# Nanobody interface mutants against a Corynebacterium aminotransferase

Target, an aminotransferase from Corynebacterium (possibly a single domain): MGELAAAAAAGEAPAFHPNTGAQIGVDGERALSVGAAAGLEPPRYCQLCGRRMKVQIRPSGWLAECSRHGELDSVLFER

Starting nanobody, numbered sequentially along the chain: EVQLLESGGGEVQPGGSLRLSCAASGFTFSTYAMSWYRQAPGKQREWVSTISSVYGPLPAESVKGRFTISRDNAKNTLYLQMSSLRAEDTAVYYCAKSRAPGGYYPAIRRAYDYWGQGTLVTVKP

Co-folded model of the target and the binder:
């Protein structure tokens, strides 16, 4: 499990908002959308570094990849 | 020692209501996200609803409008008010405590480190 998936699975507070890329605690951005929180929407930005992620949409879910911190697969929400 | 103890399960007719409780101890209840999960026979444990300081009450789509999660921090107790119950709601319901304060991805099962023993809800056919 890469760093991004491990942080998500641990429920760690993000450094950067996964939907907007804004730095948490500086810009006041906080909650994910309801869909993102449920795993129905992919994150667009890495919560560890704020870099825009490469997102693939699949019939069964999604995969979001940070070039530094690995990938977060929507199957994590299914297990 | 963290302990979570569910109660309030039972048999109910379709369209009926039940209220589940989860008594919590051994941690600072108010700072952690708390969730209900359920497991029907032959199925995987599935996320039902979460409450946290980040989201407030947040239901899964399958129960939205029918189930309401709440908490009483003074009593260290988590609740699930279930209404408009259907046969497919039959399951063992579990109370779960997030690993990290605040809990950020409520539907990730691995993000919960303590689970209750469960309380059975049976909706008669």
């Amino acid at each position: 499990m890469g760093e991004l998936a491990a942080a998500a699975a641990a429920g760690e507070a993000p450094a950067f908002h996964p939907n907007t890329g804004a730095q948490i605690g500086v810009d006041g951005e906080r909650a994910l959308s309801v869909g993102a929180a449920a795993g129905l929407e992919p994150p667009r930005y890495c919560q560890l570094c704020g870099r825009r992620m490469k997102v693939q949409i699949r019939p069964s879910g999604w995969l979001a990849e940070c070039s530094r911190h690995g990938e977060l697969d929507s199957v994590l929400f299914e297990r | 020692e963290v302990q979570l103890l569910e109660s309030g399960g039972g048999e109910v007719q379709p369209g009926g209501s039940l209220r589940l409780s989860c008594a919590a101890s051994g941690f600072t209840f108010s700072t952690y996200a708390m969730s209900w999960y359920r497991q029907a026979p032959g199925k995987q444990r599935e996320w039902v609803s979460t409450i946290s300081s980040v989201y407030g009450p947040l239901p899964a789509e399958s129960v939205k409008g029918r189930f309401t999660i709440s908490r009483d921090n003074a009593k260290n107790t988590l609740y699930l008010q279930m209404s408009s119950l259907r046969a497919e709601d039959t399951a063992v319901y579990y109370c779960a405590k997030s690993r990290a304060p605040g809990g950020y991805y409520p539907a990730i099962r691995r993000a919960y480190d303590y689970w209750g023993q469960g309380t059975l809800v049976t909706v008669k056919p």

All structures and binding outcomes here are predictions from modeled target–binder complexes, not measurements.

## CDR2 and CDR3 against the target's nonpolar surface

The first mutant is V54Y+I108L. In the starting binder, Val54 in CDR2 has no consistent target contact, while Ile108 in CDR3 rests against target Ala8, Leu76 and Phe77. Predicted affinity is essentially unchanged. Tyr54 reaches target Arg30, and binder Tyr55 gains a hydrogen bond to the backbone of target Leu32. Leu108 keeps isoleucine's partners, as suits a similar hydrophobic side chain. The added contacts bring no net benefit, and the starting sequence remains the working design.

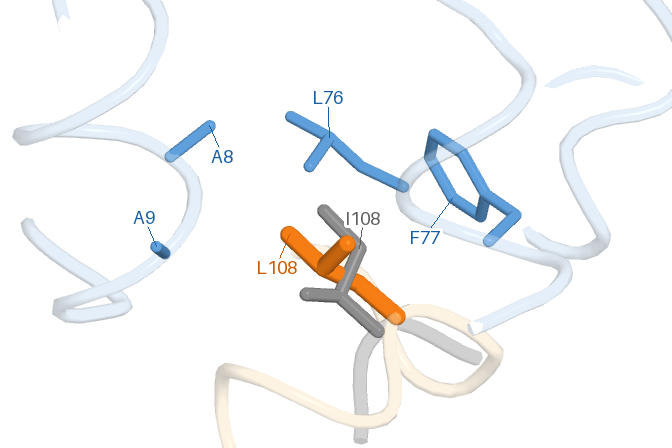
I108L beside target Ala8, Ala9, Leu76 and Phe77, with the old side chain gray, the new one orange and target residues blue. Each close-up shows one of several predicted models, with close polar atoms joined by dashes; a bond that most other predictions lack is treated as absent in the text.

A107G+R110G removes two CDR3 side chains: Ala107 contacts target Ala38 and Phe77, and Arg110 lies against target Ala9 and Leu76. The calculation strongly disfavors the pair and yields no reliable bound structure. Two glycines probably cost nonpolar contact while making the loop more flexible.

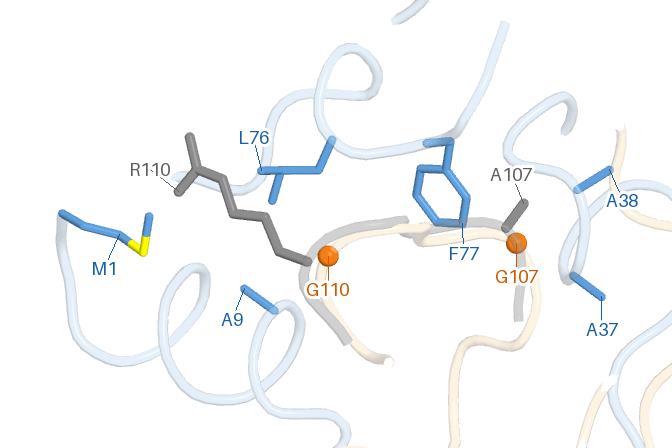
A107G+R110G with target Ala9, Ala38, Leu76 and Phe77.

L58W+A111W introduces two tryptophans. Binder Leu58 sits against target Val34 and Ala37, while Ala111 only grazes the target from Ala8 to Gly11. This mutant is predicted to bind more weakly. Its placement is uncertain, and either large ring could be crowding the interface.

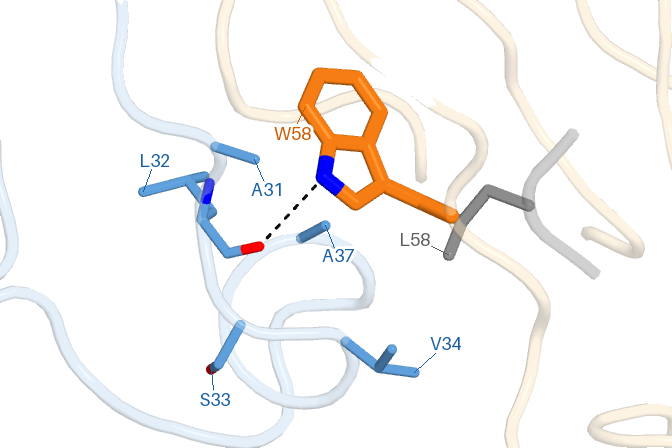
L58W near target Leu32, Val34 and Ala37.

In Y105F+A107G, the binder loses the hydroxyl of Tyr105, a residue touching target Ala8, Leu32, Leu72 and Phe77, and the methyl of Ala107 beside target Ala38 and Phe77. Predicted affinity falls sharply. No dependable model emerges, but both positions border target Phe77, so the mutations may disturb the same hydrophobic cluster.

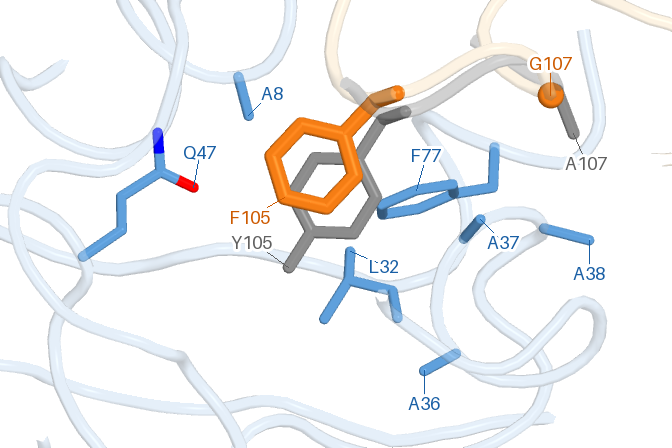
Y105F+A107G among target Ala8, Leu32, Ala38 and Phe77.

Y55K replaces the CDR2 tyrosine that covers target Ala31 and Leu32. The mutation is disfavored by the calculation. Lysine's contacts cannot be assigned with confidence, but a flexible, charged chain is likely a poor substitute for a flat ring on these nonpolar residues.

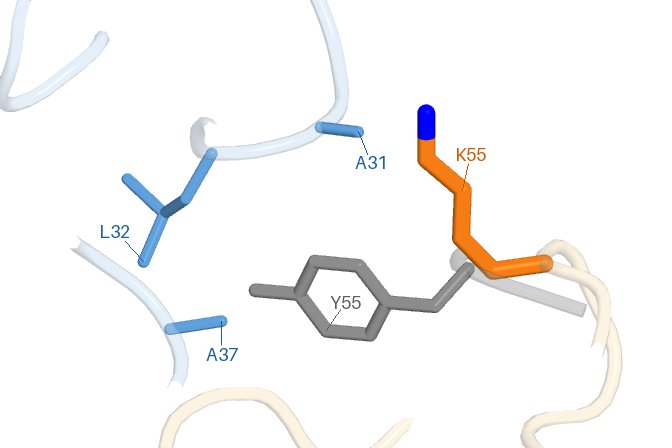
Y55K laid onto the working design's pose, beside target Ala31, Leu32 and Ala37.

A107G alone deletes the methyl that meets target Ala38 and Phe77. Predicted affinity falls, and the binder's position is unresolved. Alanine probably fills a small space and steadies the loop. The loss is milder than in either double mutant containing A107G, suggesting that R110G and Y105F each add a cost in that background.

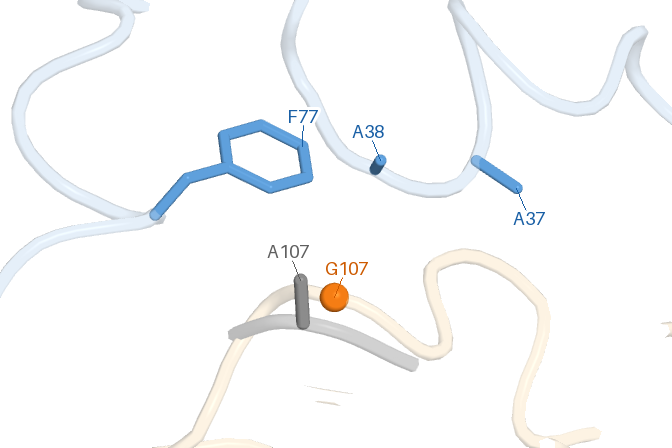
A107G next to target Ala37, Ala38 and Phe77.

## CDR2 at target Val34 and Ala37

L58I moves the branch point of the side chain touching target Val34 and Ala37. The calculation has no clear preference, so leucine stays. Ile58 meets the same residues, consistent with its matching size and aliphatic character.

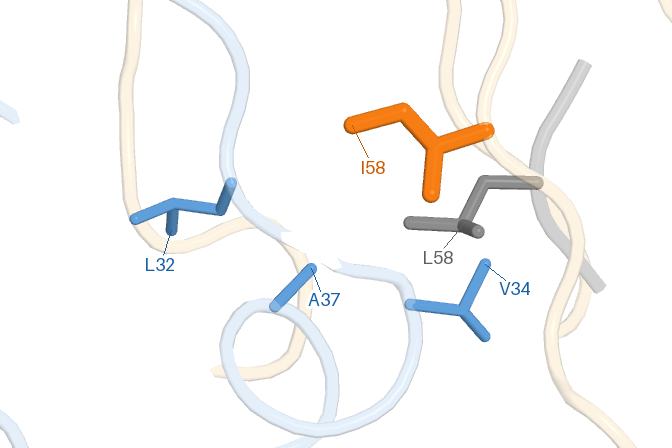
L58I beside target Leu32, Val34 and Ala37.

L58F puts an aromatic ring in place of that leucine at target Val34 and Ala37. Weaker binding is predicted, with no trustworthy bound arrangement. The site seems to accept a compact aliphatic group more readily than a broad, rigid ring.

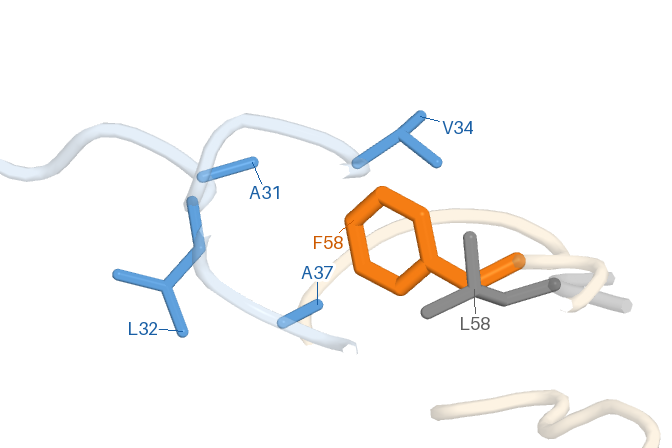
L58F with target Ala31, Leu32, Val34 and Ala37.

## CDR3 around target Ala9 and Leu76

R110Y exchanges the arginine lying along target Ala9 and Leu76 for tyrosine. Predicted affinity holds roughly level, and the mutation is not kept. Tyr110 retains only the Ala9 contact, which suggests that positive charge is not essential here.

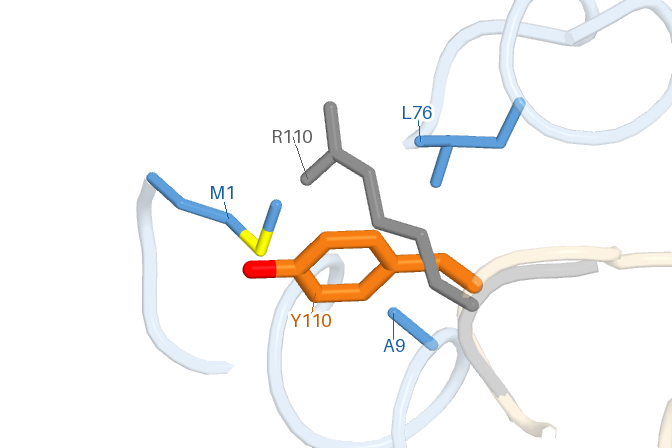
R110Y near target Met1, Ala9 and Leu76.

I108P changes the binder residue nestled among target Ala8, Leu76 and Phe77. The mutant is predicted to bind far more weakly and cannot be placed reliably. Proline reaches less far, lacks a backbone NH and restricts the chain's geometry, any of which could upset this part of CDR3.

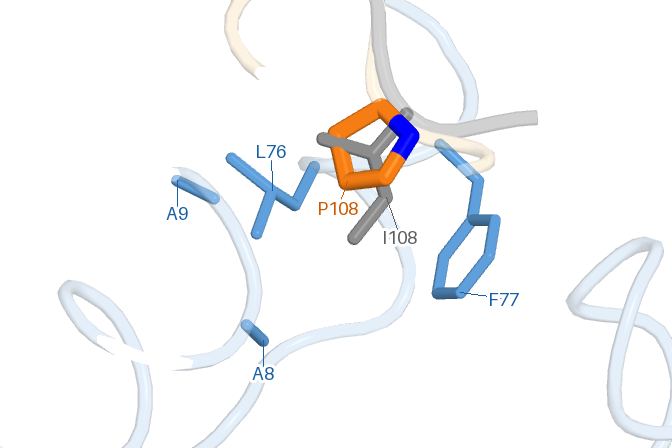
I108P laid onto the working design's pose, with target Ala8, Ala9, Leu76 and Phe77.

R110L substitutes a shorter, uncharged side chain for the arginine at target Ala9 and Leu76. Predicted affinity rises, and this mutant becomes the working design. Leu110 only brushes those two residues, so contacts do not explain the gain. One possibility is that leucine avoids the cost of holding a charge near a nonpolar surface without adding a ring's bulk.

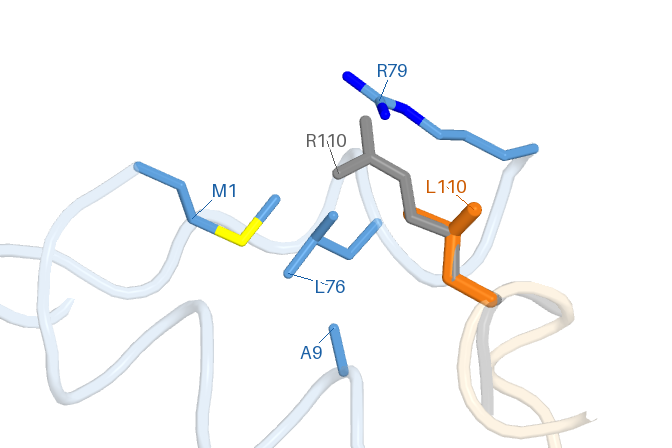
R110L with target Met1, Ala9, Leu76 and Arg79.

L110F enlarges the new leucine, which lightly touches target Ala9 and Leu76. The calculation disfavors it, and Leu110 stays. Phe110 settles against Ala9 alone, as tyrosine does. Hydrophobicity by itself therefore seems insufficient, and side-chain shape probably matters too.

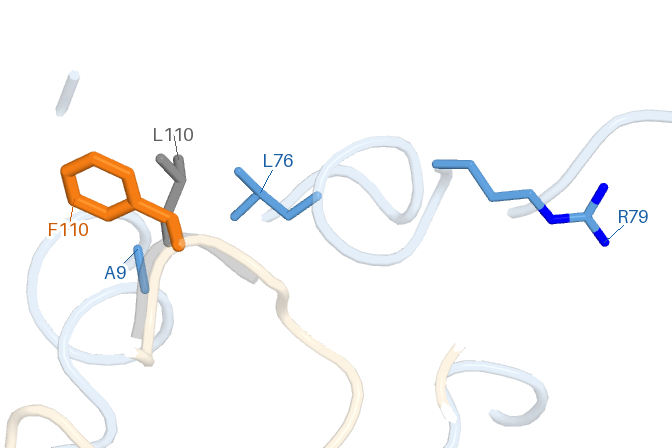
L110F beside target Ala9, Leu76 and Arg79.

## The target's Val34 and Leu76 patches

L58V shortens binder Leu58, whose main partner in the working design is target Val34. Predicted affinity drops. Val58 loses Val34 and only skims target Ala37, while binder Val54 and Tyr55 lose contact with target Ala31 and Ala37, respectively. Valine appears too short, and a new backbone hydrogen bond between binder Ala107 and target Ala37 does not compensate.

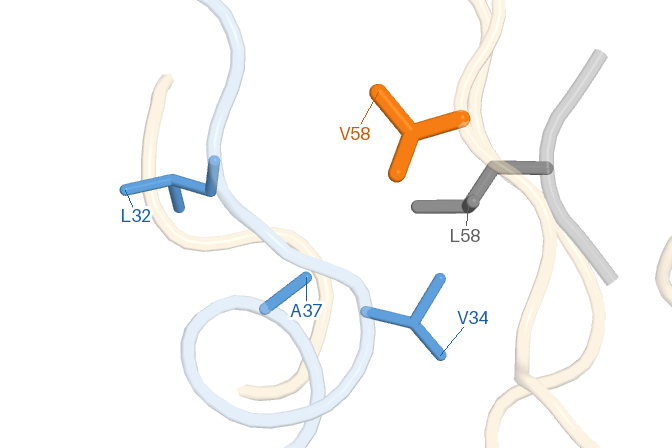
L58V near target Leu32, Val34 and Ala37.

L58V+L110R shortens the leucine on target Val34 and restores arginine where Leu110 brushes target Ala9 and Leu76. The combination is predicted to bind more weakly. Val58 again only skims Ala37, and Arg110 rests against Ala9 and Leu76. Binder Trp47 gains contact with target Ala37, and binder Arg99 and Ala100 engage target Ala10, but Val54 and Tyr55 lose contacts in CDR2. Those losses and the return of arginine probably outweigh the additions.

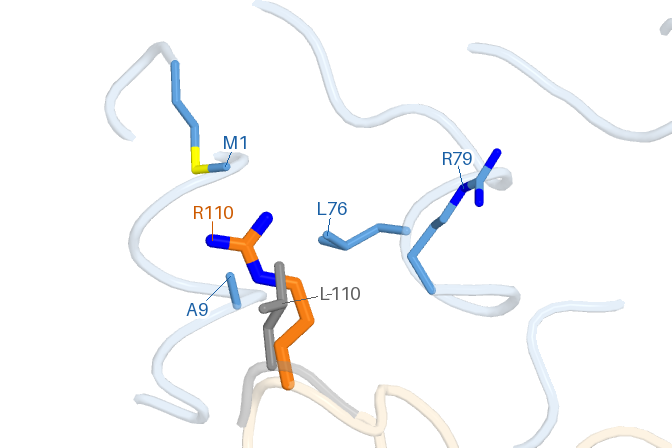
L110R with target Met1, Ala9, Leu76 and Arg79.

## Around the target's Ala8 to Glu12 segment

P59Y+A100R alters binder Pro59, which has no persistent target contact, and Ala100, at the fringe of target Ala10, Gly11 and Glu12. The pair is heavily disfavored by the calculation, and its binding geometry is uncertain. Losing proline may loosen CDR2, or arginine may fit poorly; the two effects cannot be separated.

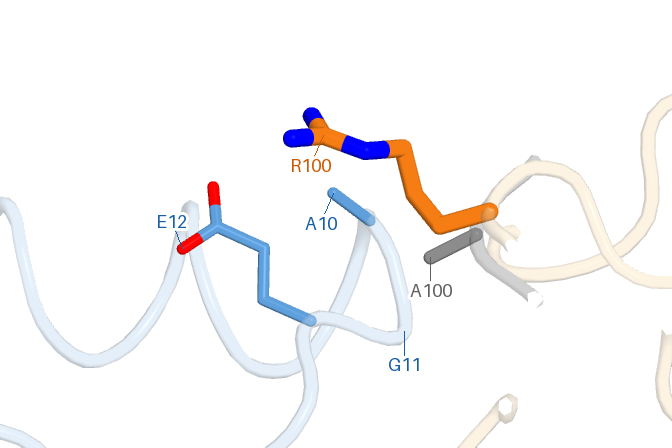
A100R beside target Ala10, Gly11 and Glu12.

I108W places the largest side chain where isoleucine now contacts target Ala8, Ala9, Leu76 and Phe77. Predicted affinity falls steeply, with no well-defined complex. Since leucine is tolerated here, the likely problem is that the indole ring exceeds the available space.

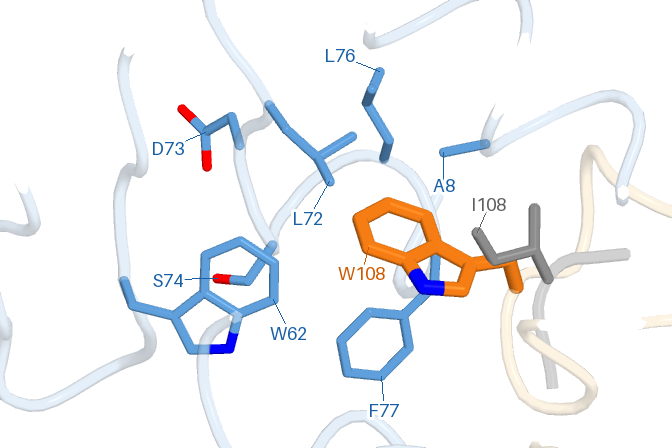
I108W among target Ala8, Trp62, Leu72, Leu76 and Phe77.

A100K+A111V changes two CDR3 alanines. Ala100 lightly touches target Ala10, Gly11 and Glu12, and Ala111 shares a backbone hydrogen bond with target Ala9. The mutant is predicted to bind far more tightly and becomes the working design. Lys100 lies along Gly11 and Glu12, forming a salt bridge with the glutamate, while Val111 keeps the Ala9 bond and adds contact with Gly11. Binder Gly103 gains a backbone hydrogen bond to target Gly11, although binder Val54 loses target Ala31. Charge pairing and a closer fit plausibly contribute, but neither mutation can be credited alone.

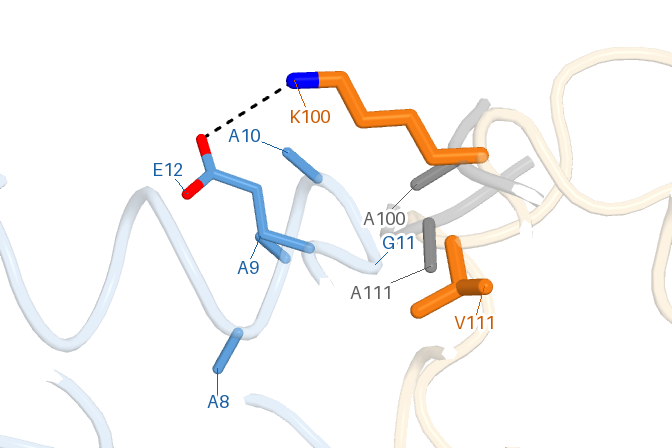
A100K+A111V along target Ala8, Ala9, Ala10, Gly11 and Glu12.

## The whole interface

The best design overall carries A100K+R110L+A111V. Its interface is modeled with confidence, and its predicted affinity is far above that of the start.

Final sequence: EVQLLESGGGEVQPGGSLRLSCAASGFTFSTYAMSWYRQAPGKQREWVSTISSVYGPLPAESVKGRFTISRDNAKNTLYLQMSSLRAEDTAVYYCAKSRKPGGYYPAIRLVYDYWGQGTLVTVKP

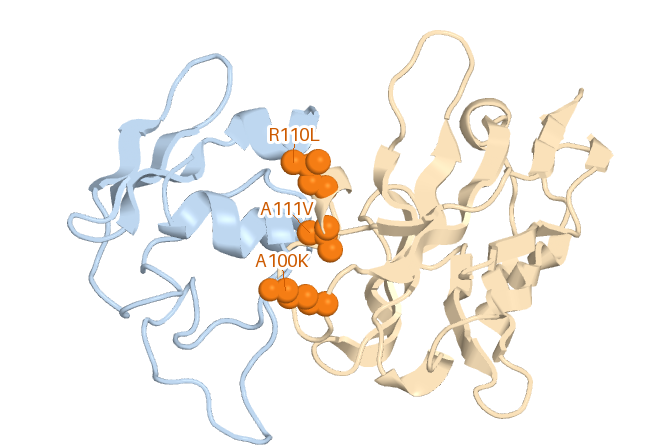
The final complex, with the target pale blue, the binder pale orange and side chains that differ from the start as orange spheres.

The predictions favor a closely fitted hydrophobic core in CDR3. Binder Tyr105, Ala107 and Ile108 surround target Phe77, with leucine an apparently acceptable alternative at 108. Binder Tyr104, Pro106, Arg109 and framework Trp47 also contact the target, though no mutant tests them. In CDR2, the calculation prefers tyrosine to lysine at 55, and leucine or isoleucine at 58 against target Val34.

Beside that core, the predictions favor leucine at binder position 110, near target Ala9, and Lys100 together with Val111. That pair offers a positive charge to target Glu12 and a small hydrophobic group to target Gly11, alongside backbone hydrogen bonds to the same segment.

The predictions argue against glycine at binder position 107, especially with Phe105 or Gly110, and against proline or tryptophan at 108, valine or phenylalanine at 58, and phenylalanine in place of Leu110. The pairs L58W+A111W and P59Y+A100R are also disfavored. On this largely nonpolar surface, the calculation favors matching side-chain size and shape over adding bulk.